User: The target is a bacterial anti-anti-sigma factor.

Target sequence: MNKITVARVSGYDAAITRAANADVHVIGAEGELDERAVTALGDEIVGLACAGKQNIVLDLSAVFHLDYRAVRLLAARAAFLRQGGGDLKLCGLSNYLKAIVRASGLWDRFDIHEDVESAASAFAFDRLLE

Starting minibinder: MKYFIVIPNLSEEDAKEIIALLKEDAELVELDETDTSTIYSFKAPVKVDGKDAELYIQIEIYEEDGERKGKLYAQITELQ

Here is the predicted structure of the unmutated complex.
């Protein structure tokens, strides 16, 4: 069967980083998360993963609106963390934000908790089940 | 061991070329599409120093300030 060779793309900078450790890291967002904001957040999430911080809690308690079209972009970066053995756990969602995530059809792509403590504790529980 | 590959600034053309290559040799496991962005998520088995590993790669084509651009984030995780 065919094999994949990761090739350097000519004319672009590329970085290769080794990561060794996974503490829980909390990102607090606020205001409105449109596609641009979620894209930037996703880039930050990948950067944290590259620095060894793969267990991330996204605290949405100060977010009053999330563009439903952006939920899929956030789900993609959550999948990135999960594939690496971590996760992006969400918390602090108002009932309005929960309705947006459900309406997007993507509720099941996230692990959603009530608050930061519950989400962070879930990482410890996940490690015990390994 | 885990390795990351980051290419934060690709042209749209180069991103599409990489996607075309991966469609031949890797499994497309998710396609996440919005009005302005598309993320292709691929998986493939690879070898790193003779050991089995999995490549997981996300290639994004997106619009920023009227310009279409690409970026690539990937990780390689050794299988145990």
């Amino acid at each position: 069967m065919n094999k994949i060779t990761v090739a350097r793309v000519s004319g672009y900078d590329a970085a290769i980083t080794r990561a060794a450790n996974a503490d829980v890291h909390v990102i607090g967002a606020e205001g409105e998360l449109d596609e641009r904001a979620v894209t930037a957040l996703g880039d930050e999430i990948v950067g944290l993963a590259c620095a060894g911080k793969q267990n991330i809690v996204l605290d949405l308690s100060a977010v009053f609106h999330l563009d439903y079209r952006a939920v899929r972009l956030l789900a993609a970066r959550a999948a990135f963390l999960r594939q690496g053995g971590g996760d992006l756990k969400l918390c602090g969602l108002s009932n309005y934000l929960k309705a947006i995530v459900r309406a997007s059809g993507l509720w099941d792509r996230f692990d959603i908790h009530e608050d930061v403590e519950s989400a962070a504790s879930a990482f410890a529980f996940d490690r015990l089940l390994e | 061991m885990k390795y990351f590959i980051v290419i934060p600034n690709l042209s749209e053309e180069d991103a599409k070329e990489i996607i075309a290559l991966l469609k031949e040799d890797a499994e497309l496991v998710e396609l996440d599409e919005t009005d302005t962005s598309t993320i292709y998520s691929f998986k493939a088995p690879v070898k790193v120093d003779g050991k089995d590993a999995e490549l997981y790669i996300q290639i994004e084509i997106y619009e920023e300030d009227g310009e279409r651009k690409g970026k690539l984030y990937a990780q390689i995780t050794e299988l145990q």

Reply: All structures and binding outcomes here come from computed models of the complex, not from measurements.

User: The first candidate combines K2L, S11W and T34Q in the binder. How does it fare?

Reply: It ranks lower than the start, and no reliable bound arrangement emerges. In the starting design, K2 hydrogen-bonds to the target's Q54 and G84 backbone, which a leucine side chain cannot do. T34 hydrogen-bonds to the target's E35, while S11 has no consistent partner. Any of the edits could be responsible.

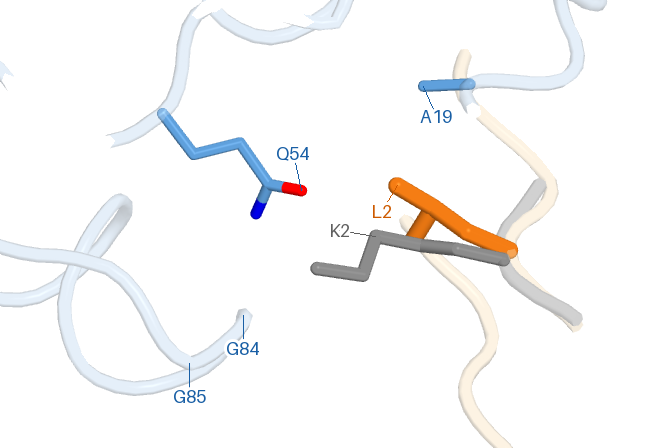
K2L overlaid on the earlier pose near A19, Q54, G84 and G85, with the old side chain gray, the new one orange and target residues blue. In every panel, a dashed line is a polar contact in that particular model; the discussion ignores those that don't recur across predictions.

User: What about D14L, E24Q and Y56R?

Reply: This set is predicted to weaken binding, leaving the binder's placement uncertain. D14 and E24 lie in the binder's helix without lasting target contacts, whereas Y56 rests against the target's F80 and Q83. Replacing that ring with a charge may be costly, but the edit is not tested alone.

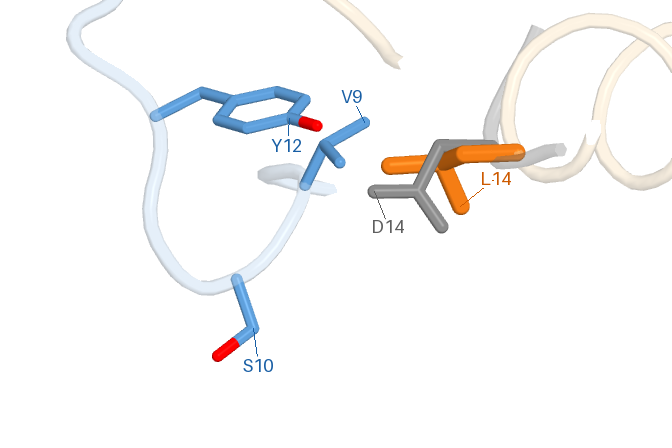
D14L overlaid on the earlier pose near target V9, S10 and Y12.

User: And L31Y by itself?

Reply: It ranks lower, without a trustworthy model of the complex. L31, in the binder's second strand, only grazes the target's R72, so its contacts don't explain the loss. A bulkier ring might disturb the binder's own fold.

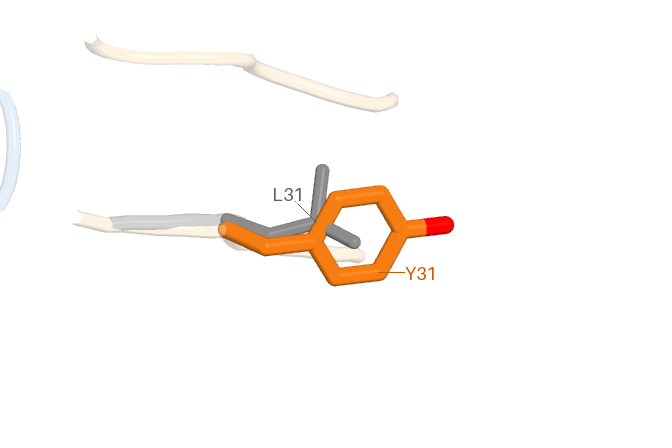
L31Y, with no target residue near enough to draw.

User: What does M1D do at the binder's N-terminus?

Reply: Predicted binding weakens, and the docking is unresolved. M1 merely brushes the target's R18. Aspartate could in principle pair with that arginine, but nothing supports such a pairing here, and the cause is unclear.

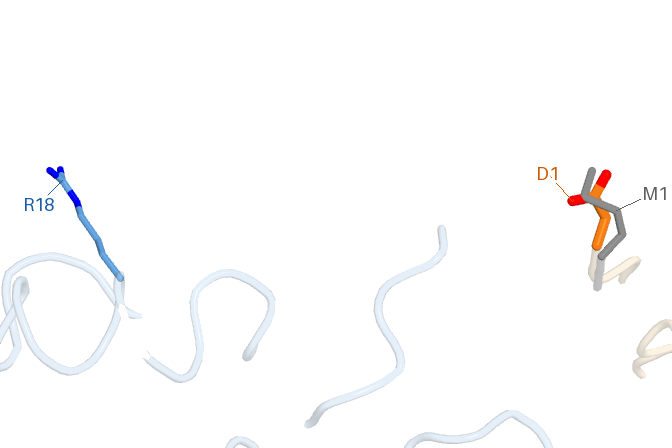
M1D beside target R18.

User: Next is E60Q, in the fourth strand.

Reply: It ranks far higher and becomes the working design. E60 forms a salt bridge with the target's R77, while Q60 hydrogen-bonds to both R77 and the target's T39. An amide can donate as well as accept hydrogen bonds, and it costs less to shield from water than a carboxylate, which may suit this spot. A close approach between the binder's K71 and R77, both positive, also disappears.

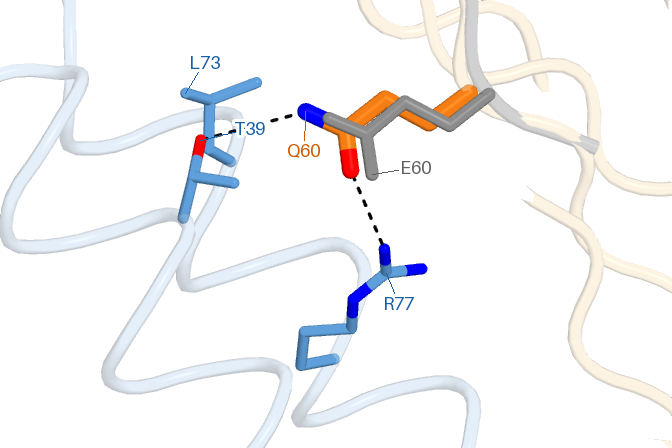
E60Q with target T39, L73 and R77.

User: How does Y73F, in the fifth strand, compare with that?

Reply: It ranks about the same, so the working design keeps tyrosine. Either ring lies against the target's D43, V46, R77 and F80. Phenylalanine gives up the hydrogen bond to D43, which suggests that the hydroxyl adds little.

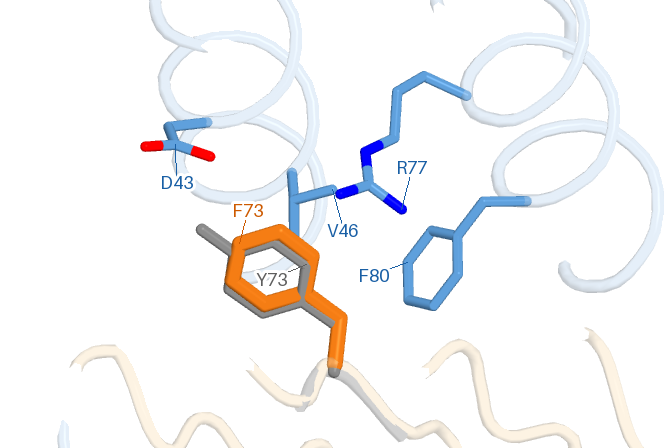
Y73F with target D43, V46, R77 and F80, the old binder overlaid on the new pose.

User: And Q75K, farther along that strand?

Reply: It is predicted to weaken binding greatly. Q75 sits against the target's F80 and hydrogen-bonds to its backbone. Lysine keeps those contacts and adds hydrogen bonds to the target's Q54 and Q83 backbone, but the binder's K2 loses its own bond to Q54. The lysines may compete, crowding positive charge into one area.

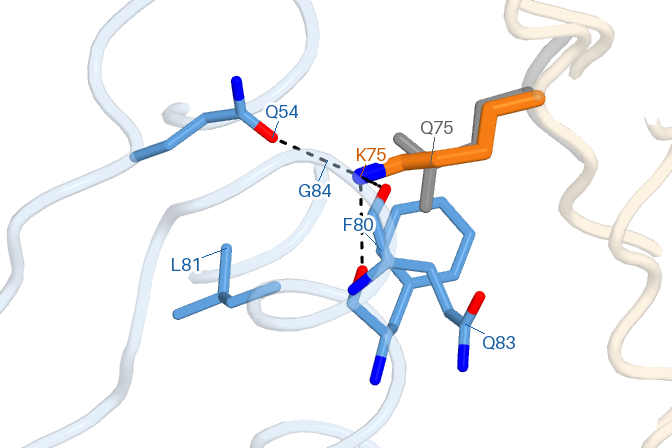
Q75K with target Q54, F80, L81, Q83 and G84.

User: What happens with F4Y, Y73F and Q75V together?

Reply: This candidate ranks higher, and all three edits enter the working design. Y4, in the first strand, covers the target's A49, C50 and F80 as phenylalanine does. F73 again keeps the ring contacts without the bond to D43. V75 trades a hydrogen bond for a compact nonpolar fit against the target's F80, Q83 and G84. Since Y73F alone is neutral, the gain probably involves the other edits, though their shares cannot be separated.

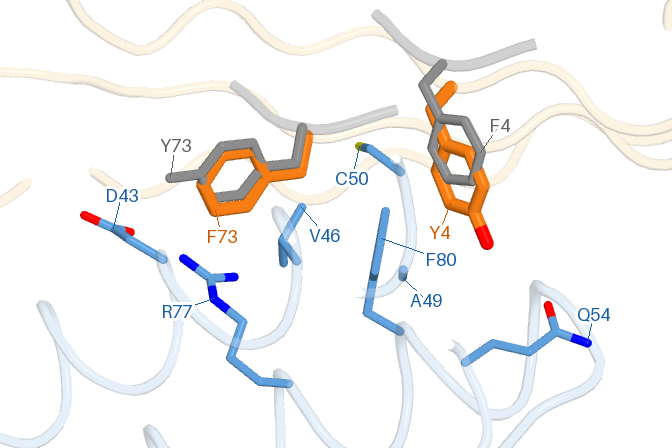
F4Y and Y73F with target D43, V46, A49, C50, Q54, R77 and F80.

User: What is the effect of A74D, between F73 and V75?

Reply: It ranks far lower. Both alanine and aspartate make only glancing contact with the target's F80, so direct contacts explain little. Side chains alternate sides along a strand, so position 74 probably faces the binder's core, where a charge would be poorly tolerated.

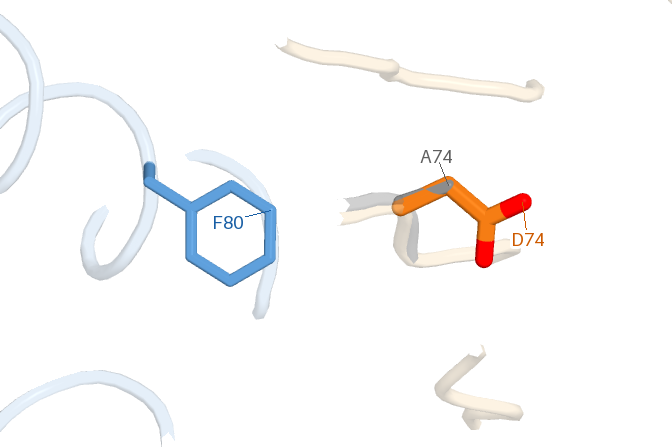
A74D near target F80.

User: The next candidate carries Y4F, S37Q and Y56L.

Reply: Predicted binding is much weaker. F4 and L56 keep the target partners of the tyrosines they replace. Q37 makes hydrogen bonds to the target's E35 and T39, which serine scarcely reaches, but the binder's neighboring D35 and T36 lose contacts with E35. A disturbed loop or a smaller surface at position 56 could contribute, though no edit is isolated.

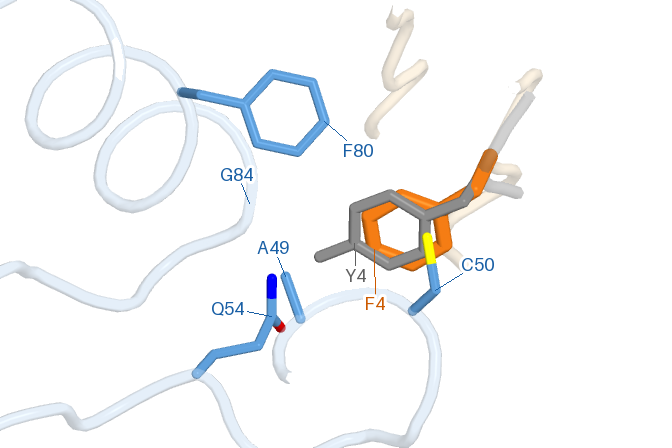
Y4F with target A49, C50, Q54, F80 and G84.

User: How about T34D, Y56T and Q58A?

Reply: Together they rank far lower, with no dependable docked structure. T34D puts a negative charge where threonine hydrogen-bonds to the target's acidic E35. Y56T removes a ring from the target's F80 and Q83, and Q58A removes the amide that bonds to its R77 and A76 backbone. Each is a plausible cause.

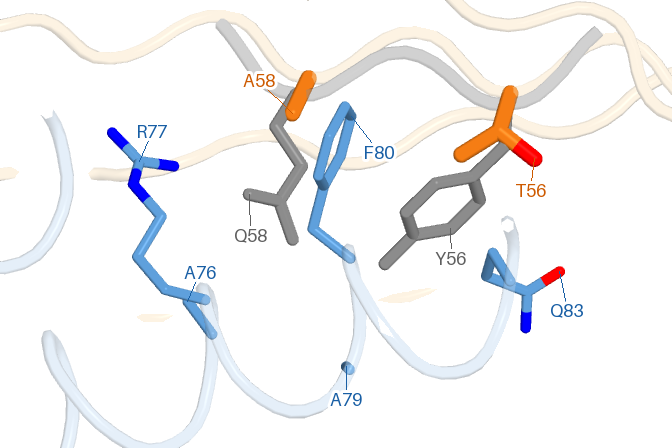
Q58A and Y56T overlaid on the earlier pose with target A76, R77, A79, F80 and Q83.

User: Does D65E make a difference?

Reply: The ranking is essentially unchanged, and D65 stays. Either acid in this binder loop forms a salt bridge with the target's R36, so the extra length appears to be tolerated without helping.

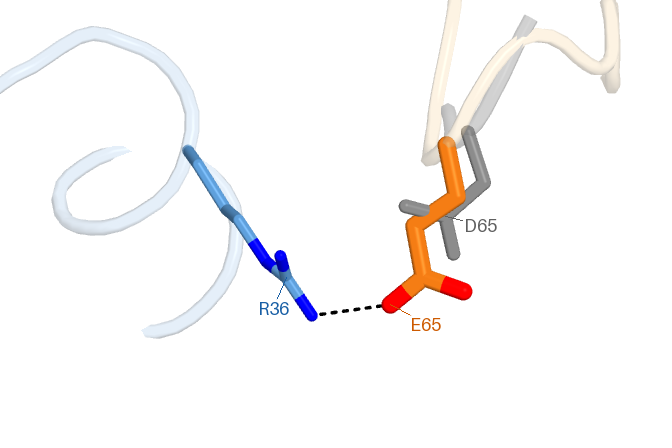
D65E with target R36.

User: What do K2R, E54D and Q58Y give?

Reply: They are predicted to weaken binding sharply, and the models offer no convincing complex. Arginine keeps K2's charge but may fit differently against the target's Q54 and G84. The binder's E54 hardly meets the target's Q83. Tyrosine is bulky for Q58's place among the target's A76, R77 and F80. The blame cannot be assigned to one edit.

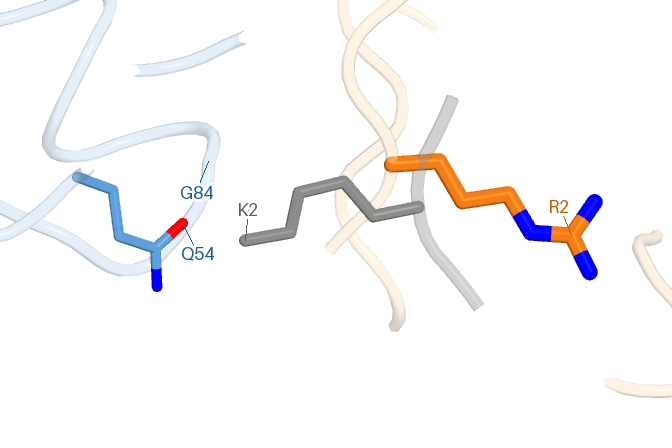
K2R overlaid on the earlier pose with target Q54 and G84.

User: And Y4V, D35S and F73N?

Reply: The candidate ranks lower. V4 gains a backbone hydrogen bond with the target's T17 but no longer reaches F80. S35 hydrogen-bonds to the target's E35, removing a like-charge pairing but also the salt bridge to R69. N73 bonds to the target's R77 yet loses contact with D43. The new polar contacts seem not to make up for the lost rings and salt bridge.

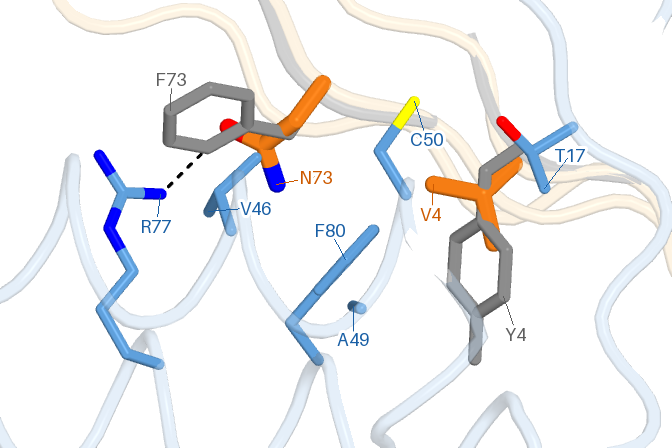
Y4V and F73N with target T17, V46, A49, C50, R77 and F80, the old binder overlaid on the new pose.

User: How do E30Y, S37T and F73L fare?

Reply: They rank much lower. Y30 makes little contact with the target's R109, and both E30's and the binder's D32's salt bridges to it are gone. T37 gains a hydrogen bond to the target's E35, while L73 in the binder falls short of the target's D43. Leaving R109 unpaired is a likely cost, although the other edits may matter too.

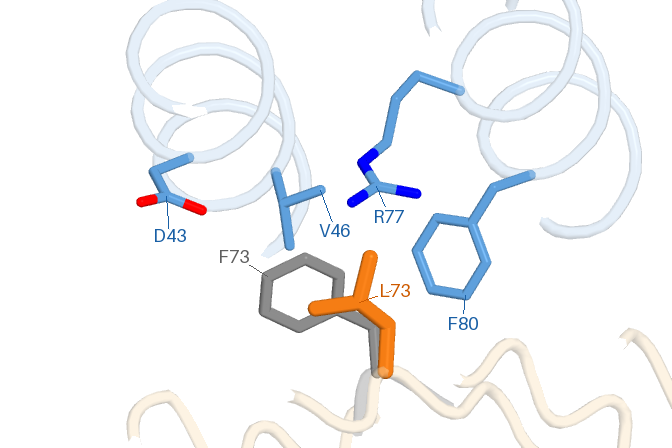
F73L with target D43, V46, R77 and F80.

User: What about T34A alone?

Reply: It is predicted to strengthen binding and joins the working design. Threonine hydrogen-bonds to the target's E35 and touches its L73, while alanine nestles against both without that bond. The binder's E33 and S37 gain hydrogen bonds through their backbones to the target's R72 and E35 respectively, although D32 loses its salt bridge to R72. The smaller side chain may let the loop settle more favorably.

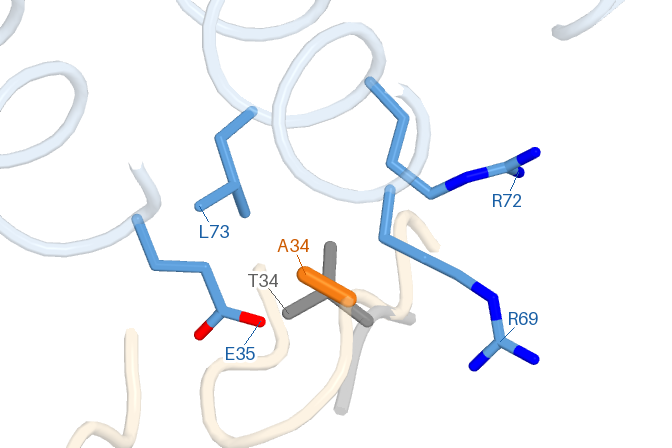
T34A with target E35, R69, R72 and L73.

User: Which design comes out best overall?

Reply: The one carrying F4Y, T34A, E60Q, Y73F and Q75V. It ranks far above the start, and its interface is predicted with confidence.

Final sequence: MKYYIVIPNLSEEDAKEIIALLKEDAELVELDEADTSTIYSFKAPVKVDGKDAELYIQIQIYEEDGERKGKLFAVITELQ

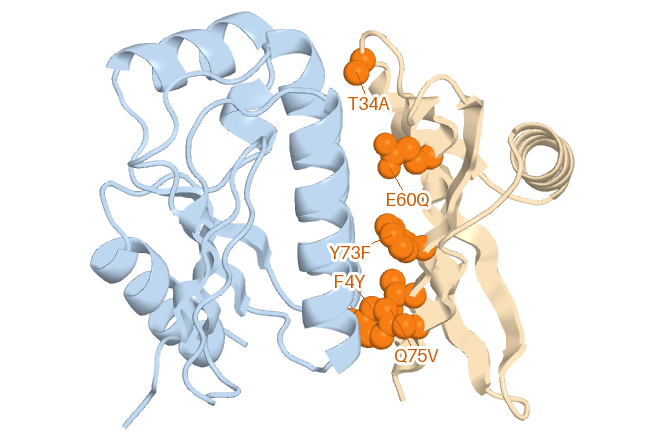
The final complex, with the target pale blue, the binder pale orange and side chains that differ from the start as orange spheres.

User: What does this target want from a binder?

Reply: The predictions favor a sheet that covers the target's helices around F80 with aromatic and nonpolar side chains. Binder Y4 lies over A49, C50 and F80, Y56 and the compact V75 meet F80 and Q83, and an aromatic ring at 73 spans D43, V46, R77 and F80. Binder I39 covers the target's L73 and A76.

Near the target's R77, the best design uses neutral amides at 58 and 60, with the clearest evidence at 60. Alanine is favored over threonine at 34, beside the target's E35 and L73. Around the rim, the design retains acids at 30 and 32 for the target's R109, at 35 for R69 and at 65 for R36, along with K71 for D43 and K2 for Q54 and G84.

The predictions disfavor lysine at binder position 75, aspartate at 74 or 1, and tyrosine at 31. Shrinking the interface rings, replacing Q58 or removing rim acids also looks risky, though that evidence comes only from combined edits. An added hydrogen bond does not ensure stronger predicted binding, especially when a neighbor loses its own.